# Mutating a minibinder against the toxin MazF

An arginine on a strand of MazF, a toxin from Companilactobacillus, holds the backbone of a 73-residue minibinder with hydrogen bonds while pairing with one of its acidic side chains.

Target sequence: MMNENDLITIYISFDNNPGGKRRPVLVLKDEMNKILSYRITSKYKNKSEKIKRQYYKIADWQEAGCNKPSYIDIGSLANINKEYLGKIKRIGRLSIRDIQGLNQFIKQYNMT

Starting binder: MISLKELFFLDPDEAIEFFIELAKDNGTLEYKSPDFYIRLTKDGLYFTSKDGSFTWQVTGGDYEELYEKLKKQ

Predicted starting complex, target first:
Amino acid sequence: MMNENDLITIYISFDNNPGGKRRPVLVLKDEMNKILSYRITSKYKNKSEKIKRQYYKIADWQEAGCNKPSYIDIGSLANINKEYLGKIKRIGRLSIRDIQGLNQFIKQYNMT
Amino acid sequence: MISLKELFFLDPDEAIEFFIELAKDNGTLEYKSPDFYIRLTKDGLYFTSKDGSFTWQVTGGDYEELYEKLKKQ
Repeated sequence: MMNENDLITIYISFDNNPGGKRRPVLVLKDEMNKILSYRITSKYKNKSEKIKRQYYKIADWQEAGCNKPSYIDIGSLANINKEYLGKIKRIGRLSIRDIQGLNQFIKQYNMT
Repeated sequence: MISLKELFFLDPDEAIEFFIELAKDNGTLEYKSPDFYIRLTKDGLYFTSKDGSFTWQVTGGDYEELYEKLKKQ
């Protein structure tokens, strides 16, 4: 169903909030019952410079299924049993240049 | 109290603030509840459900400074 480099959304409904919340994530690995993922966000401008250093800017964000410029936060890694996720919806997939760009970004980030 | 699922959807800044509030009560580098535990290291915050089926790590922030500050308490 899901593949490496797919973008998906996860929905959470909060009892005290009428709308709930959707969070896009990048699938790194899809095992039988678990997903390893990085968080995706469009909130970049007001983050600290140290946090910005871990945000990879998606070059082809429209092709990937985002509705606005978006970033992959390589500092927010989760491994989650699929039973804990709400409704899962695949919205797209990283372009080849973003797959390559993300890999290089991670390598450079880890050289420190 | 907030569930682990809800914690996962916090921004990194919000997760740090949440842990700071817990540290005031526990005075340590980790917090344990019936459903999950949180551990602070120099590299980041690590969240683990009790059965290990959900793990989440938040790295890259100013965790070393926070770690050293709390370690002295």

All structures and binding effects here are computed rather than measured, so they may be mistaken. Each round mutates the running best, initially the starting binder.

## Round 1: F8→V, F9→M, S53→G

In the binder's first helix, F8 rests against target I10, A78 and I80, and F9 against target I12 and R23. Loop residue S53 hydrogen-bonds to target N81 and Y84. What do these substitutions do?

They are predicted to destabilize the complex severely, leaving no reliable pose. Valine may be too small for the hydrophobic patch, though the mutations are not tested separately.

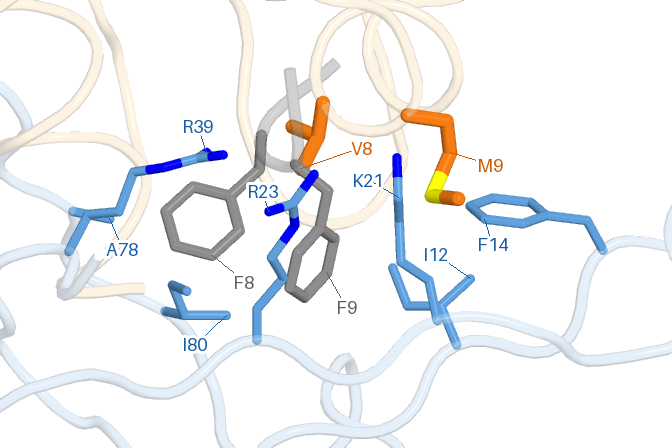
F9→M and F8→V overlaid on the earlier pose near target I12, R23 and I80, with old side chains gray, new ones orange and target residues blue. These views use one predicted model apiece and draw its polar contacts as dashes; the text goes by what most predictions agree on, which may be fewer bonds.

## Round 2: K24→I, W56→R

K24, in the second helix, has no lasting target contact. W56, on the fourth strand, hydrogen-bonds to target S76 and covers A78. How does this pair fare?

Computed binding goes down sharply, and the binder's placement becomes uncertain. Arginine may bring an unwelcome positive charge close to target R39.

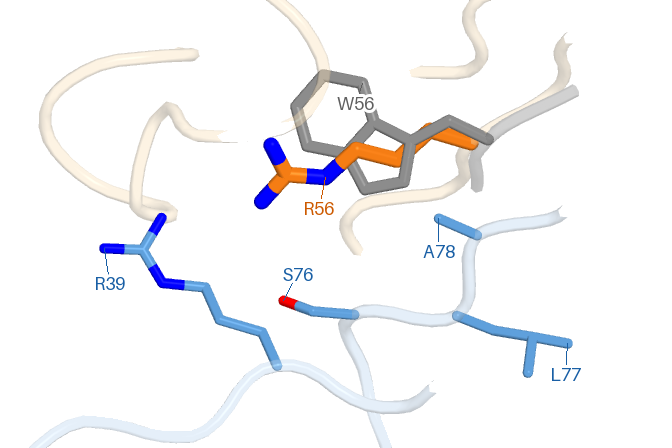
W56→R beside target R39, S76 and A78.

## Round 3: E6→S, V58→P, D62→E

First-helix E6 touches target F14, strand residue V58 grazes target G75, and third-helix D62 forms a salt bridge with target K50. What happens to binding?

Predicted affinity decreases greatly, with no trustworthy pose. One suspect is proline, which could distort the strand that pairs with the target.

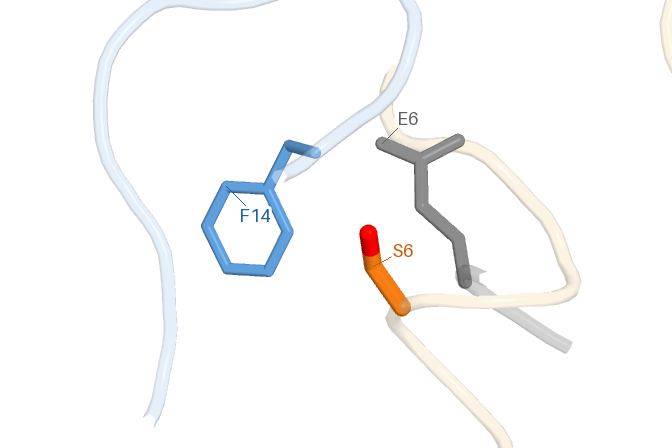
E6→S beside target F14.

## Round 4: L10→D, G52→R, T59→H

These loop residues all bond through their backbones: L10 to target R39, G52 to K34, and T59 to Q54 and G75. Do the side chains matter?

The set is expected to hurt badly, and no dependable arrangement emerges. Possibly the loops change shape, or the new arginine repels target K34.

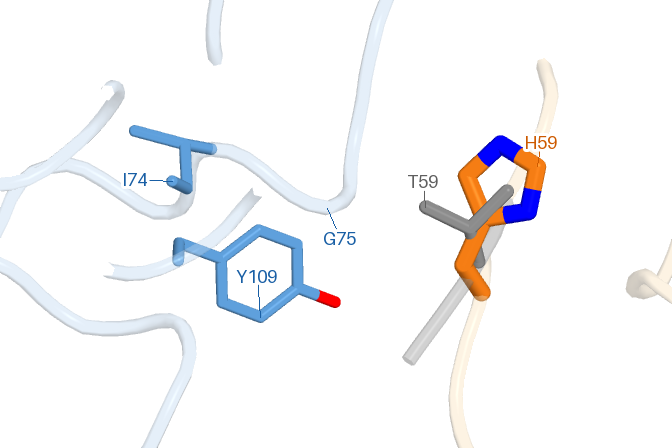
T59→H near target I74, G75 and Y109.

## Round 5: F8→R, Q57→G

F8 lies on the target's hydrophobic patch, while strand residue Q57 pairs with the backbone of target L77 and touches its side chain. What follows from replacing both?

The mutations are predicted to diminish binding drastically, and the pose is unresolved. Burying a charge is usually costly, and glycine may loosen the strand.

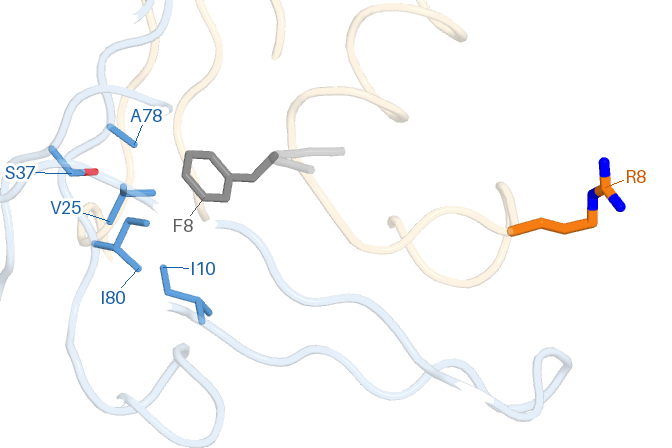
F8→R overlaid on the earlier pose near target I10, V25 and I80.

## Round 6: K5→L, S53→G, V58→L

First-helix K5 leans on target I12, S53 bonds to target N81 and Y84, and V58 brushes target G75. Which way does binding move?

Computed binding goes far down. Without a credible pose, the contacts offer no explanation.

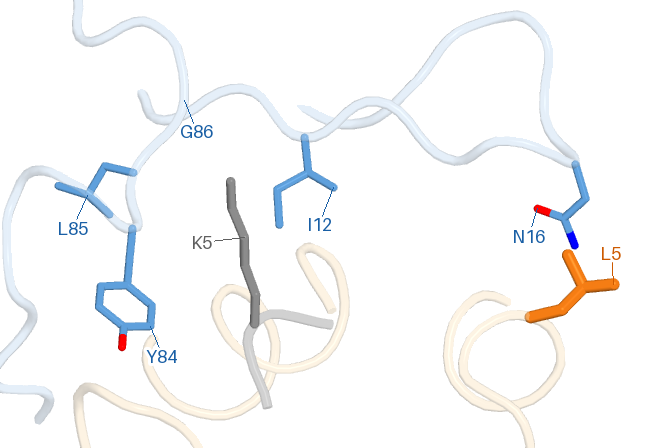
K5→L overlaid on the earlier pose near target I12 and Y84.

## Round 7: F9→M, D11→E

F9 contacts target I12 and R23, and loop residue D11 forms salt bridges with target R39 and K47. How do a flexible side chain and a longer acid perform?

They are predicted to stabilize the complex, and both enter the running best. M9 keeps the old contacts and adds target F14 and K21. E11 bridges target R23 and K47 and touches K43, while binder P12 settles against R39. Added reach and flexibility may suit this basic surface, though neither mutation can claim the credit alone.

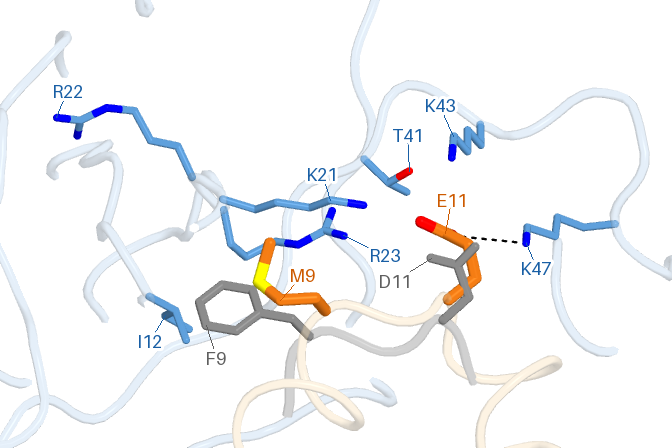
F9→M and D11→E among target I12, K21, R23, K43 and K47.

## Round 8: P12→Q, D51→I, F54→L

P12, in the second helix, sits against target R39, and loop residue D51 has no stable partner. Strand residue F54 contacts target I80 and Y84. What is the net effect?

Predicted affinity decreases, so the running best stands. Binder Q12 bonds to target Q54 and G75, binder I51 reaches target I12, F14 and Y84, and L54 moves to target A78. However, binder E6 and M9 lose hydrophobic contacts, suggesting a shift that costs more than it gains.

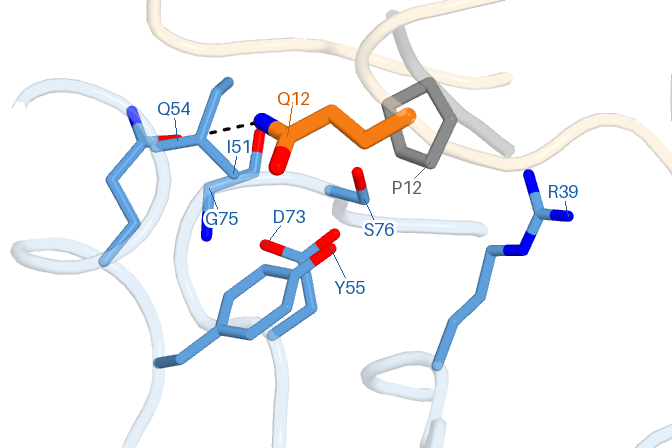
P12→Q near target I51, Q54, D73 and G75.

## Round 9: F8→W, G60→A

F8 now nestles among target I10, I12, R23 and A78. Loop residue G60 skims target K50, Q54 and Y109. What does extra bulk do?

It is expected to hurt, and is not kept. W8 picks up target F14 but leaves I10 and R23, while binder K5 and M9 lose target I12. The larger ring may displace the helix; A60 stays peripheral.

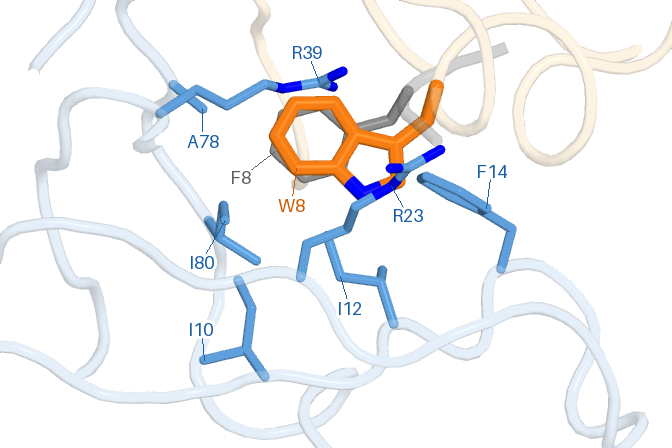
F8→W among target I10, I12, F14 and R39.

## Round 10: S3→R, E11→Y, T59→Y

Loop residue S3 makes no persistent contact, E11 bridges target R23 and K47, and T59 bonds to target Q54 and G75. How does the complex respond?

Computed binding goes down steeply, with the pose in doubt. Tyrosine cannot form the glutamate's salt bridges, a plausible contributor.

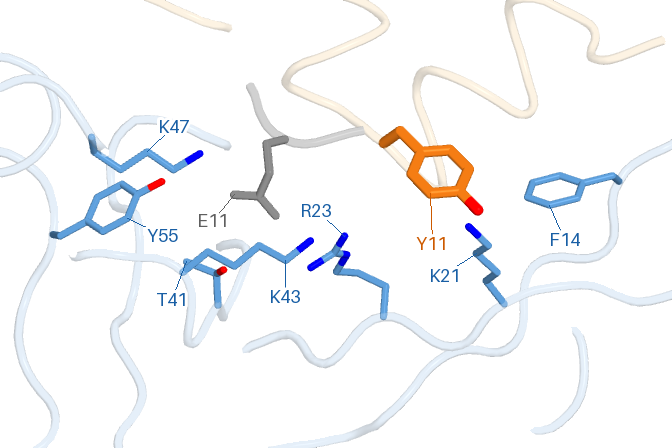
E11→Y overlaid on the earlier pose near target R23, K43 and K47.

## Round 11: D13→F, G61→Q

Second-helix D13 forms a salt bridge with target K47, and third-helix G61 lightly touches target K50 and I51. What comes of larger side chains here?

A large decrease in predicted affinity follows, with no convincing pose. Losing the acid or crowding the glycine's position could be responsible.

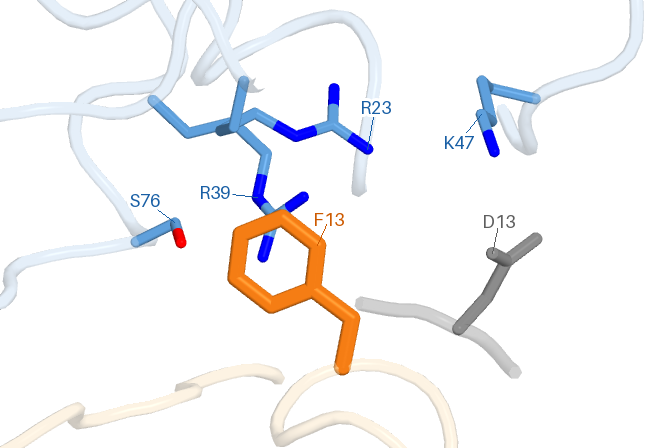
D13→F overlaid on the earlier pose near target R39 and K47.

## Round 12: F8→P, E11→I, T59→I

F8 covers target I10 and I12, E11 pairs with target R23 and K47, and T59 bonds to target Q54 and G75. What does this nonpolar trio do?

It is predicted to destabilize the complex heavily, and the binder cannot be placed reliably. Proline probably disturbs the helix, and isoleucine removes a useful charge.

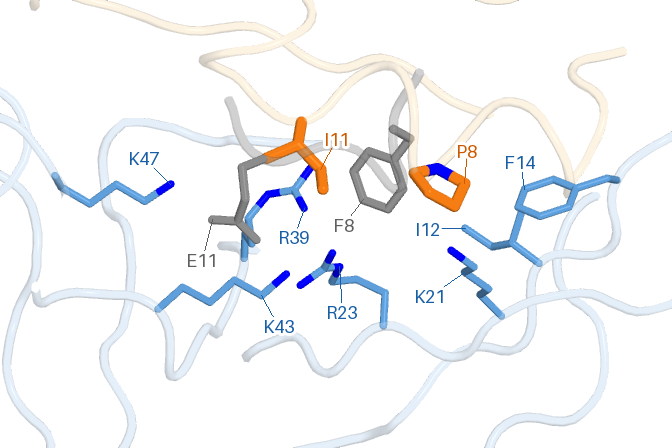
F8→P and E11→I overlaid on the earlier pose near target I12, R23 and K47.

## Round 13: V58→I, D62→A

V58 just reaches target G75, and D62 is salt-bridged to target K50. How does binding change?

The pair is predicted to boost binding and joins the running best. I58 remains marginal, while A62 lies against target I51. Binder G61 takes over T59's bond to target Q54, and binder E65 and E11 gain bonds to target S48 and T41, respectively. Alanine may let the third helix seat better, although I58 could contribute.

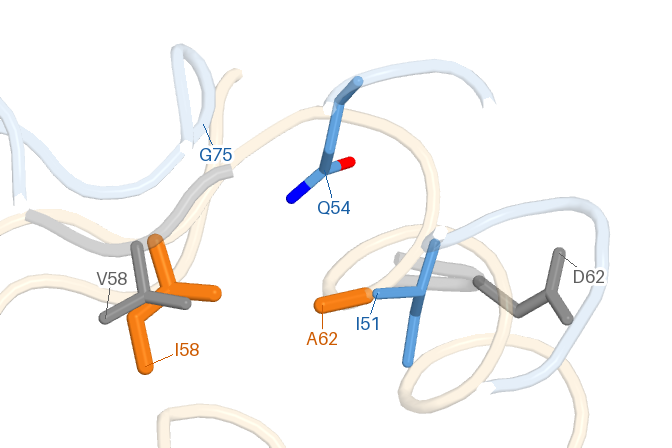
D62→A and V58→I near target I51, Q54 and G75, with the old binder overlaid on the new pose.

## Round 14: M9→F, E65→Y

M9 touches target I12, F14 and K21 through R23. Third-helix E65 bonds to target S48 and lies along K50 and I51. How do aromatic rings fare?

They are expected to hurt considerably. F9 retains methionine's contacts, but Y65 loses the hydrogen bond and the K50 contact, and binder A62 leaves target I51. That points toward the third helix, without isolating the cause.

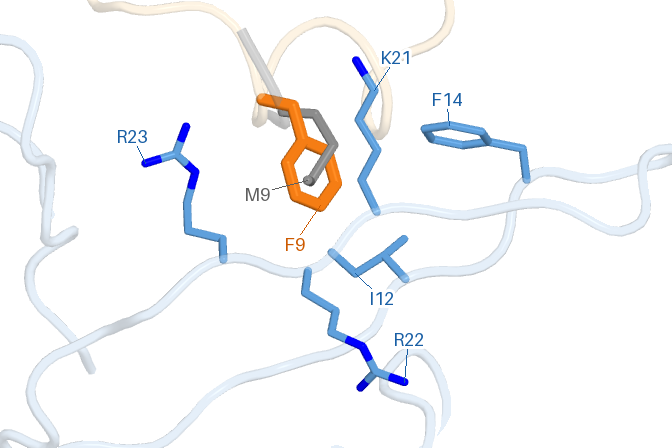
M9→F among target I12, F14 and R23.

## Round 15: L10→F, E11→I

L10's backbone bonds to target R39, while E11 engages target R23, T41, K43 and K47. What happens when both change?

Predicted affinity decreases markedly, and no pose is dependable. As in rounds 10 and 12, position 11 loses its charge, probably a poor match for these basic neighbors.

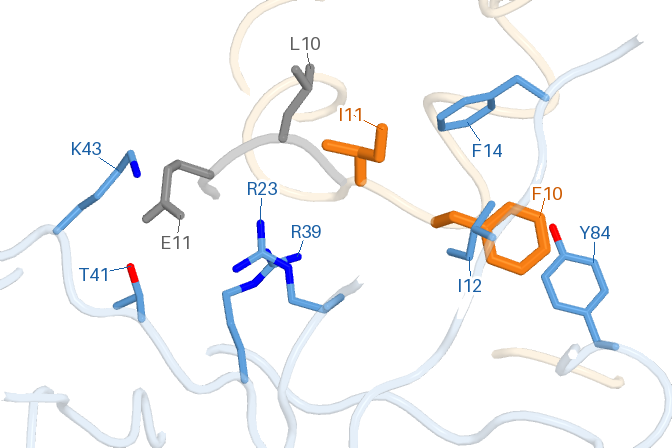
E11→I and L10→F overlaid on the earlier pose near target R23, R39 and K43.

## Round 16: K5→Q, S53→G, W56→L

K5 touches target I12 and Y84, S53 pairs with the backbone of target N81, and W56 bonds to target S76. Where does this combination lead?

Computed binding goes up, and all three mutations are kept. Q5 contacts target Y11 and bonds to the backbones of I12 and K21. L56 meets target R39 and A78, and binder F8 gains target I10 while leaving A78. The new bonds and packing may share the credit. G53 preserves the backbone pairing, so S53→G is tolerable here, despite rounds 1 and 6.

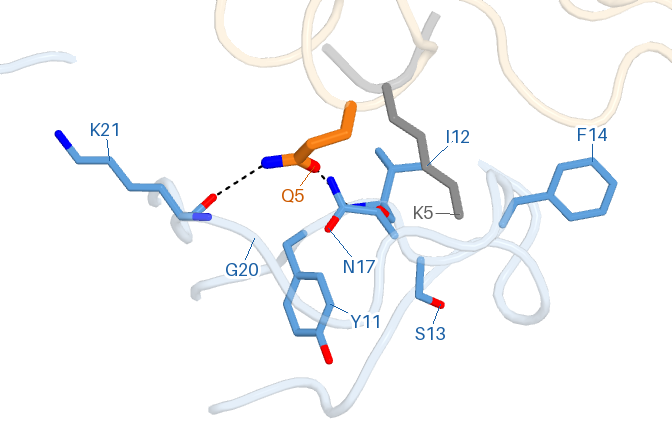
K5→Q near target Y11, I12 and K21.

## What MazF wants from a binder

The best design overall carries K5→Q, F9→M, D11→E, S53→G, W56→L, V58→I and D62→A. Its modelled interface is confident, and its predicted binding far exceeds the starting binder's.

Final binder: MISLQELFMLEPDEAIEFFIELAKDNGTLEYKSPDFYIRLTKDGLYFTSKDGGFTLQITGGAYEELYEKLKKQ

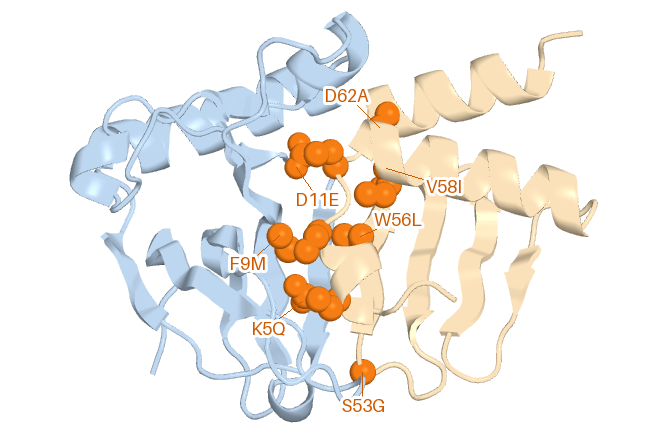
The final complex, target pale blue and binder pale orange, with side chains that differ from the start as orange spheres.

The predictions favor phenylalanine at binder position 8, against target I10, I12, V25 and I80, and at 54, against target I12, I80 and Y84. Beside them, they favor polar glutamine at 5, flexible methionine at 9 and nonpolar leucine at 56. Acids at 11 and 13 suit target K47, with E11 also reaching R23, while the backbone at 8 and 10 holds target R39.

Binder positions 53, 55, 57 and 59 pair backbone to backbone with target N81, N79, L77 and G75. In the third helix, the predictions favor small residues at 61 and 62, and glutamates at 64, 65 and 68 around target K50.

They disfavor replacing F8, removing the charge at 11, and putting proline, glycine or arginine within the pairing strand. Each of these was tried alongside other mutations, so the individual preferences remain inferences.